Researcher: The target is a thioredoxin family protein from Flavobacteriaceae, and the binder is an 86-residue helical minibinder.

Target sequence: MKISLYLLAFAFLASCGNSNKSTNTAATTTTNTTSSSTSSSSEMAVETKTKSNMQQGMLVGEFDKADLEQEAFSKWFNEGYDEFNPSAEAMATIKKNISDYEIIAFMGTWCPDSRRETPKVFKILDEAGYDMSNLTFYGVNRQKTTTDNIEKEFDLNRVPTVIFLKDGKEANRFVEYPRESIEEDFAKIVSGEEYKNSYAD

Starting design: MRRYLAYWLRARRLGRLLRRGDDEAPIRAEMRELVAELEEAMAKPPKSEREGRYRRRAARAAARLLRHFYPDDPAYERLKEEGLLQ

The predicted pose of the binder on its target:
Amino acid sequence: MKISLYLLAFAFLASCGNSNKSTNTAATTTTNTTSSSTSSSSEMAVETKTKSNMQQGMLVGEFDKADLEQEAFSKWFNEGYDEFNPSAEAMATIKKNISDYEIIAFMGTWCPDSRRETPKVFKILDEAGYDMSNLTFYGVNRQKTTTDNIEKEFDLNRVPTVIFLKDGKEANRFVEYPRESIEEDFAKIVSGEEYKNSYAD
Amino acid sequence: MRRYLAYWLRARRLGRLLRRGDDEAPIRAEMRELVAELEEAMAKPPKSEREGRYRRRAARAAARLLRHFYPDDPAYERLKEEGLLQ
């Protein structure tokens, strides 16, 4: 069946996707919780300034799991993490294969879809024993951008997006919400099974 | 494969290992290999605008590592300048 969906323009309150919607349909119920976190600057030239990644109450730029333990985020992060029970079958497949992949992920701490899925991403990776040094996680602002525009290199349109790279080449990506469950979707990706994310043909 | 994307990922991984507090000696050794490979690759012009953007990202990330370990190394200035190109 031919899919002539030129209209990715509709805004959805549950969607944090890249909507080229008219300004008349903007989601206006976003609550900005401004949290002023001031931290000491790191003396190192390496990216070690986790506190500098807070902008207007949002994580913007690279962050670690510990950044989601801050008071502004810890309630939804810990609840989502603790309540999520991934299937044992999917986890077995993930554990077997995921070490072959680097992961680049994007989320918005302002985005309900990101708040729903990000804790599950971390739990899957923790249970799989994934080496987190191979994970790069970015927070984005409401325009889905970062300060250095890394999101443009990966054609980011929606959050959350989790991109799986093998040997420096993108193998596949999870976008926004799962086809089945996030762990089943991840299992298909890392096993090399045919997978189309929720926005792919 | 895009070799500059791989260099960038490698540099970022080394940065995360430093923040985690891992032993610096192996990190320093791998950083030196990365810098050598990156500079060798940079001897030829990038083949496209996209390759140029990844090259600059890799150069910036490698420069930060080099600044941490050897801020006076002339390679630091070369990589820093490359990372600032438009």

What is the site like?

Modeller: It combines hydrophobic residues, including I104, I150 and F154, with acidic ones such as E62, D131 and E153. Binder helix 1 lays L5, W8 and L9 against the hydrophobic part and points arginines toward target E62 and the stretch from D131 to T136. Helix 3 faces target D148 and E153. All the structures and outcomes here come from computation, not experiment.

Researcher: Each trial is compared with the working design, the best so far. Does A6R/H68R improve complementarity with the target?

Modeller: Yes, predicted binding improves, and both mutations enter the working design. A6 on helix 1 has no stable target contact, whereas the longer arginine reaches the target loop at D167 and G168. Position 68 on helix 3 makes no lasting contact either way. R6 is the likelier contributor, though this trial doesn't separate them.

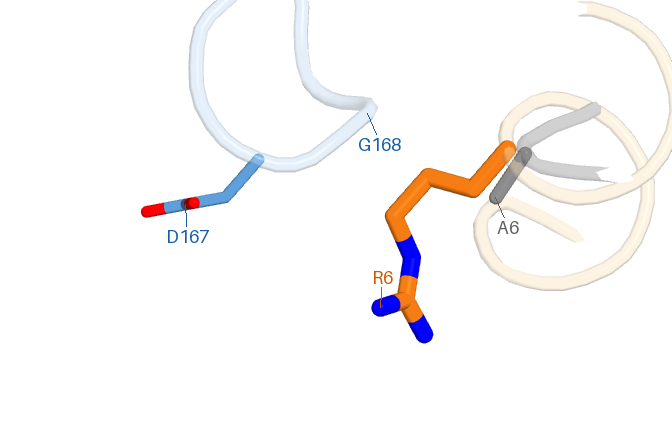
A6R beside target D167 and G168, with the old side chain gray, the new one orange and target residues blue. Dashes in these pictures mark polar contacts in a single prediction; the text counts only contacts that most of the models share.

Researcher: Would R19E/R64E make the binder better?

Modeller: Probably not; it looks worse, so the pair is dropped. R19 on helix 1 forms a salt bridge with target E62 and rests against T48, while R64 on helix 3 grazes target V46 and E47. Neither glutamate holds a contact. Reversing the charge near an acidic residue plausibly hurts, but either mutation could contribute.

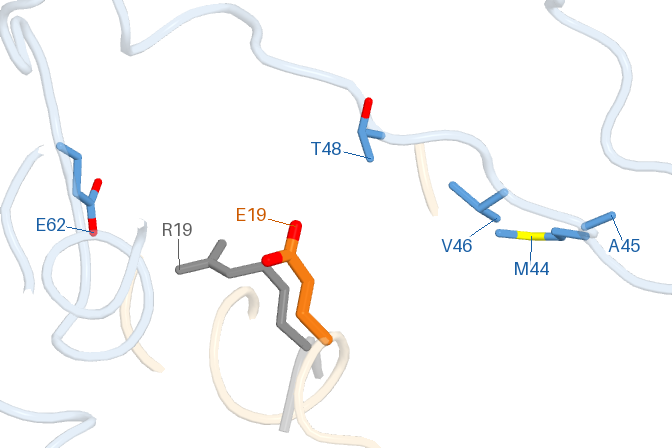
R19E with target M44, A45, V46, T48 and E62.

Researcher: What does L5V/R64S do to affinity?

Modeller: Nothing meaningful; predicted affinity holds steady, and the working design stays. L5 lightly touches target F154 and G168, whereas V5 meets E153 in a shifted pose, and S64 settles against target V46. Binder R2 and R50 gain salt bridges to E153, but L9 leaves target I104 and R6 leaves G168. The gains and losses may cancel.

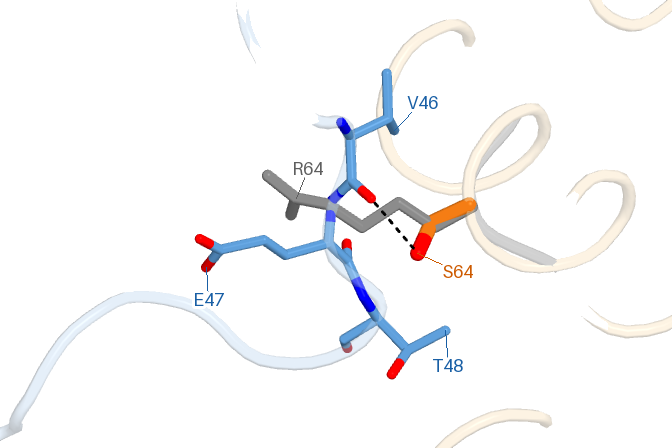
R64S near target V46, E47 and T48, with the old binder laid onto the new pose.

Researcher: Does Y54H improve the fit at the interface?

Modeller: No, modelled binding is unchanged, so tyrosine stays. On helix 3, it lies against target E153 and hydrogen-bonds to its backbone. Histidine also packs and hydrogen-bonds with E153, so one polar ring seems to substitute for another.

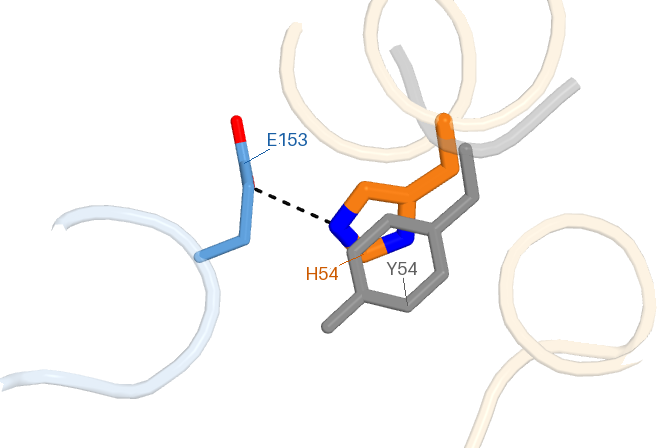
Y54H beside target E153.

Researcher: Would R57F/R64N make a better binder?

Modeller: Probably, yes; the prediction improves, and both are carried forward. R57 on helix 3 forms salt bridges with target D148 and E153 and touches I150. Phenylalanine gives up the bridges and lies against I150 and E153, while N64 loses the arginine's faint contacts. Elsewhere, binder R50 gains a salt bridge to E153, and R6 a hydrogen bond to the target's D167 backbone. A nonpolar ring may suit I150 better, but the result belongs to the pair.

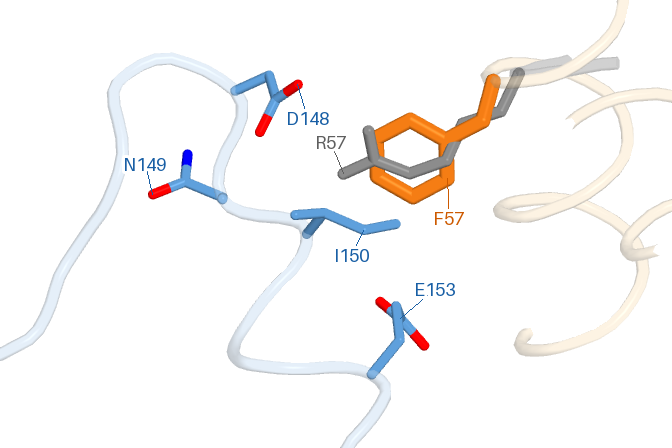
R57F with target D148, N149, I150 and E153.

Researcher: How does R12I affect affinity?

Modeller: It lowers predicted affinity sharply, so R12 stays. This helix 1 arginine forms a salt bridge with target E62, which a short, uncharged isoleucine cannot do. The variant can't be placed reliably on the target, so its contacts are unknown, but the bridge may be an anchor for the helix.

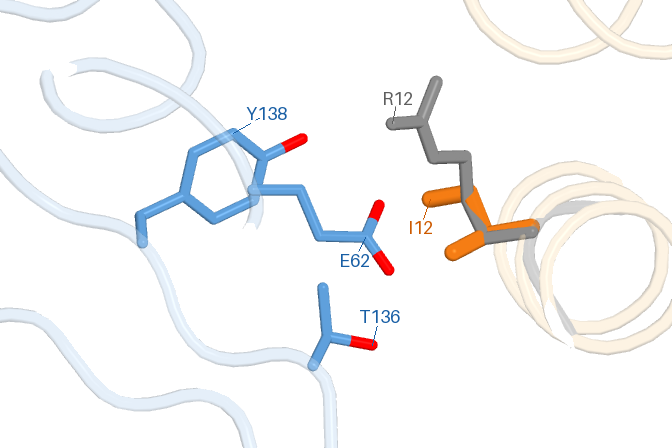
R12I near target E62, T136 and Y138, with the variant laid onto the earlier design's pose.

Researcher: Does R6A/I27V improve complementarity?

Modeller: No, computed binding worsens, and neither is kept. R6 hydrogen-bonds to the backbone of target D167 and rests on G168. Alanine loses that hold, and the pose moves. Position 27 on helix 2 has no persistent target contact with either side chain, so the lost loop contact is the more plausible cause.

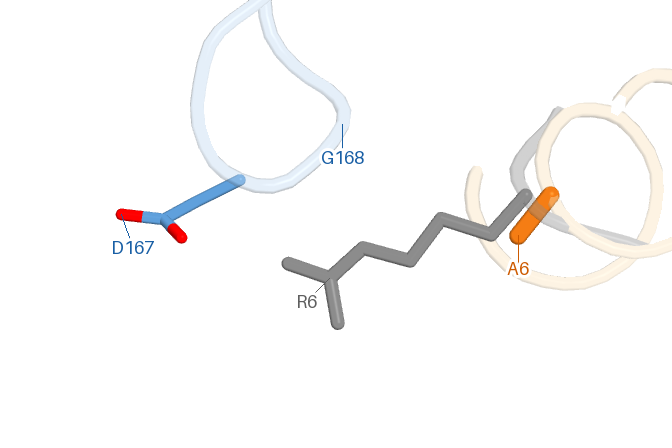
R6A beside target D167 and G168.

Researcher: Would Y54M make the binder better?

Modeller: Probably, yes, and by a large predicted margin, so it joins the working design. Tyrosine leans on target E153, while methionine only brushes I150, which hardly explains so large a gain. However, binder L5 and W8 now pack against target F154, while L9 leaves E102. Replacing a bulky ring with a flexible side chain may let helix 1 settle onto the hydrophobic patch.

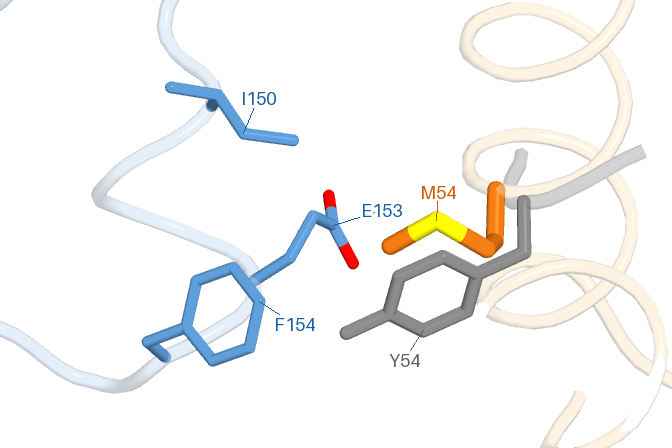
Y54M with target I150, E153 and F154.

Researcher: What does R50P/R60V do to affinity?

Modeller: Predicted affinity stays about level, and the pair isn't adopted. Both sit on helix 3. R50 has a salt bridge to target E153 and a hydrogen bond to its backbone, whereas proline only skims that residue. V60 loses a marginal contact with target D148. R50's bonds seem dispensable, perhaps because binder R53 also pairs with E153.

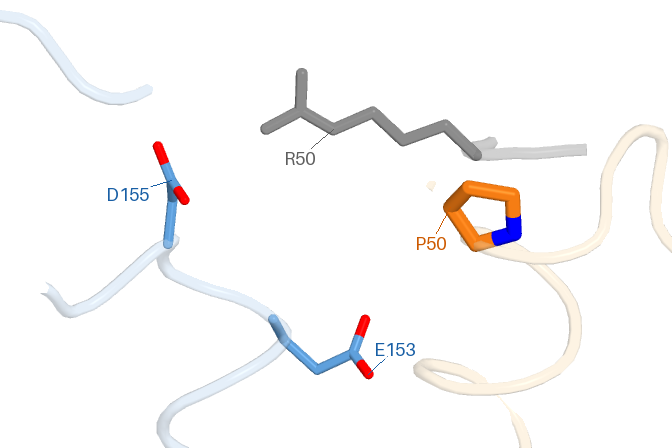
R50P near target E153 and D155.

Researcher: Does R6Y/R16M give a more complementary interface?

Modeller: No, binding is predicted to worsen, so both arginines stay. R16 on helix 1 forms a salt bridge with target E62 and hydrogen-bonds to T136 and the backbone of S133 and L135. Methionine packs against S133 and L135 without those bonds. Y6 loses the hydrogen bond to target D167 and scarcely reaches G168. Binder L5, W8 and L9 gain packing, apparently too little to offset the polar losses, whose separate costs are unknown.

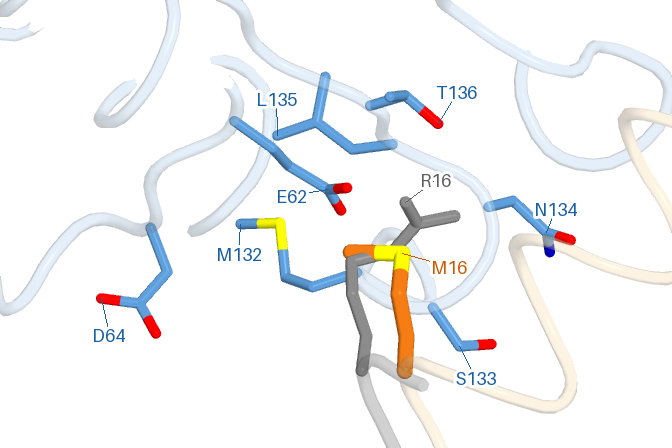
R16M with target E62, D64 and M132 through T136.

Researcher: Would R19K be an improvement?

Modeller: Probably not; the prediction looks unchanged, and R19 stays. In the working design, it pairs with both E62 and D64 on the target. Lysine keeps the D64 bridge, though it sits near the target's like-charged K49. Together with the earlier glutamate variant, this suggests that positive charge matters more here than the exact side chain.

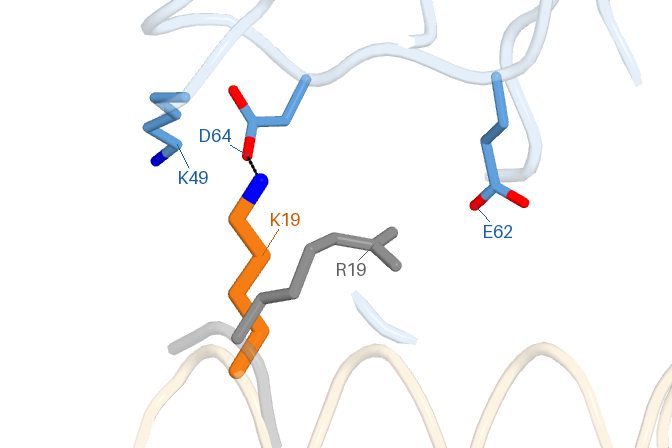
R19K with target K49, E62 and D64.

Researcher: What happens to affinity with R13L/R16K?

Modeller: It falls steeply in the prediction, and the pair is dropped. R13 on helix 1 forms a salt bridge with target D131 and hydrogen-bonds to S133 and N134, while leucine keeps only the packing against S133. K16 retains the E62 bridge and the bonds to L135 and T136, but loses the one to S133's backbone. Binder L9, L17 and R19 also lose contacts. Position 13 loses more of its polar bonding, though both mutations may share the cost.

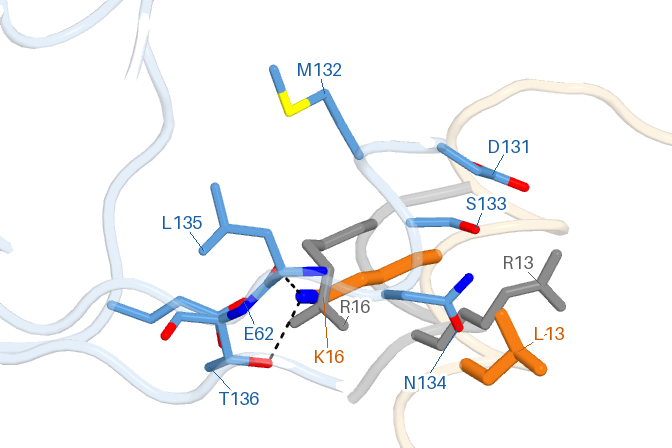
R13L and R16K with target E62 and D131 through T136.

Researcher: Does R16E improve complementarity?

Modeller: No, modelled binding worsens, so R16 remains. Glutamate still touches target S133, but loses the arginine's hydrogen bonds and puts negative charge beside E62, where there was a salt bridge. Binder R19 also loses its bridge to target D64. Repulsion and lost bonding probably both count, and this single mutation shows that position 16 matters by itself.

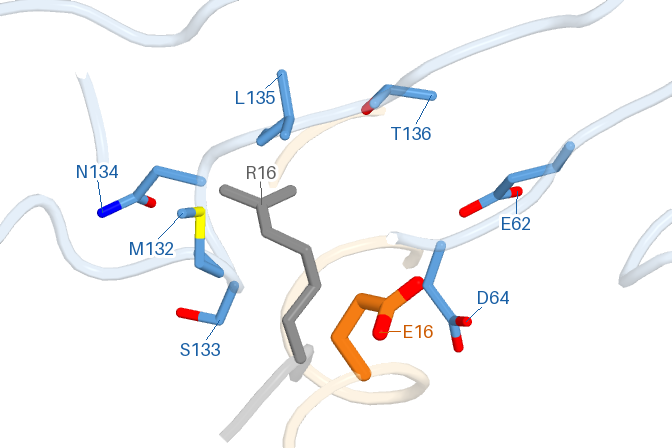
R16E with target E62, D64 and M132 through T136.

Researcher: Would R13T make the binder better?

Modeller: Probably not; it is predicted to be worse and isn't kept. Threonine packs against target S133 and hydrogen-bonds to its backbone, but the links to D131 and N134 disappear, as does binder R19's bridge to D64. Like leucine, it seems to lack the reach and charge this position needs.

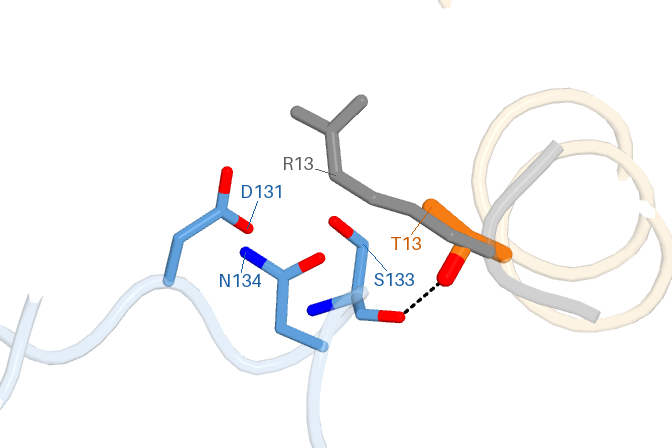
R13T beside target D131, S133 and N134.

Researcher: What does R60V alone do to affinity?

Modeller: Nothing meaningful; expected affinity holds steady, and the working design is unchanged. Arginine only grazes target D148, and valine makes no stable contact, so there seems little to lose. That agrees with the result for R50P/R60V.

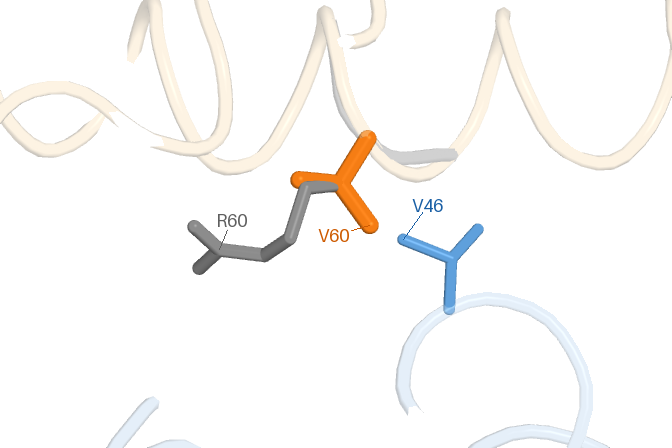
R60V with target V46, the old binder laid onto the new pose.

Researcher: Which design ranks best overall?

Modeller: The one carrying A6R/Y54M/R57F/R64N/H68R, which is predicted to bind far better than the start and has a confidently modelled interface.

Final design: MRRYLRYWLRARRLGRLLRRGDDEAPIRAEMRELVAELEEAMAKPPKSEREGRMRRFAARAAANLLRRFYPDDPAYERLKEEGLLQ

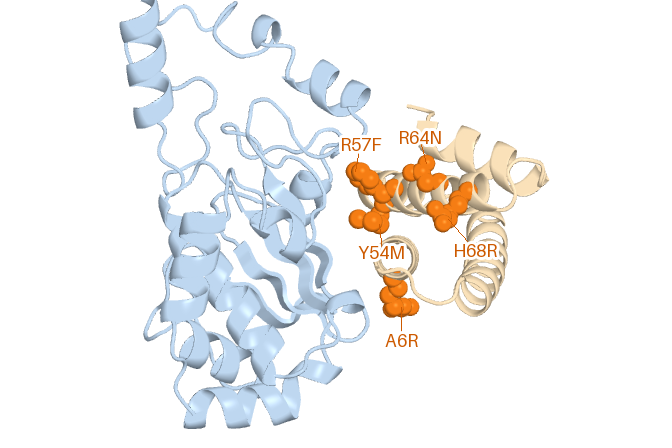
The whole final complex, with the target pale blue, the binder pale orange and side chains that differ from the start as orange spheres.

Researcher: So what does this target want from a binder?

Modeller: The predictions favor long, positively charged side chains along helix 1. Binder R12 and R16 pair with target E62, and R13 with D131, while R13 and R16 also hydrogen-bond around S133. Position 19 accepts arginine or lysine, and arginine at 6 appears useful for reaching the target's D167 loop.

Beside that polar network, they favor hydrophobic packing, with binder L5, W8 and L9 covering target I104, I150 and F154. On helix 3, methionine at 54 is strongly preferred to tyrosine, and phenylalanine at 57 fits against I150, although its benefit is seen only alongside R64N. Positions 50 and 60 tolerate the replacements tried.

The changes to avoid, on these predictions, are shorter, uncharged side chains at binder positions 12 and 13, and negative charge facing target E62, at position 16 and probably at 19 too.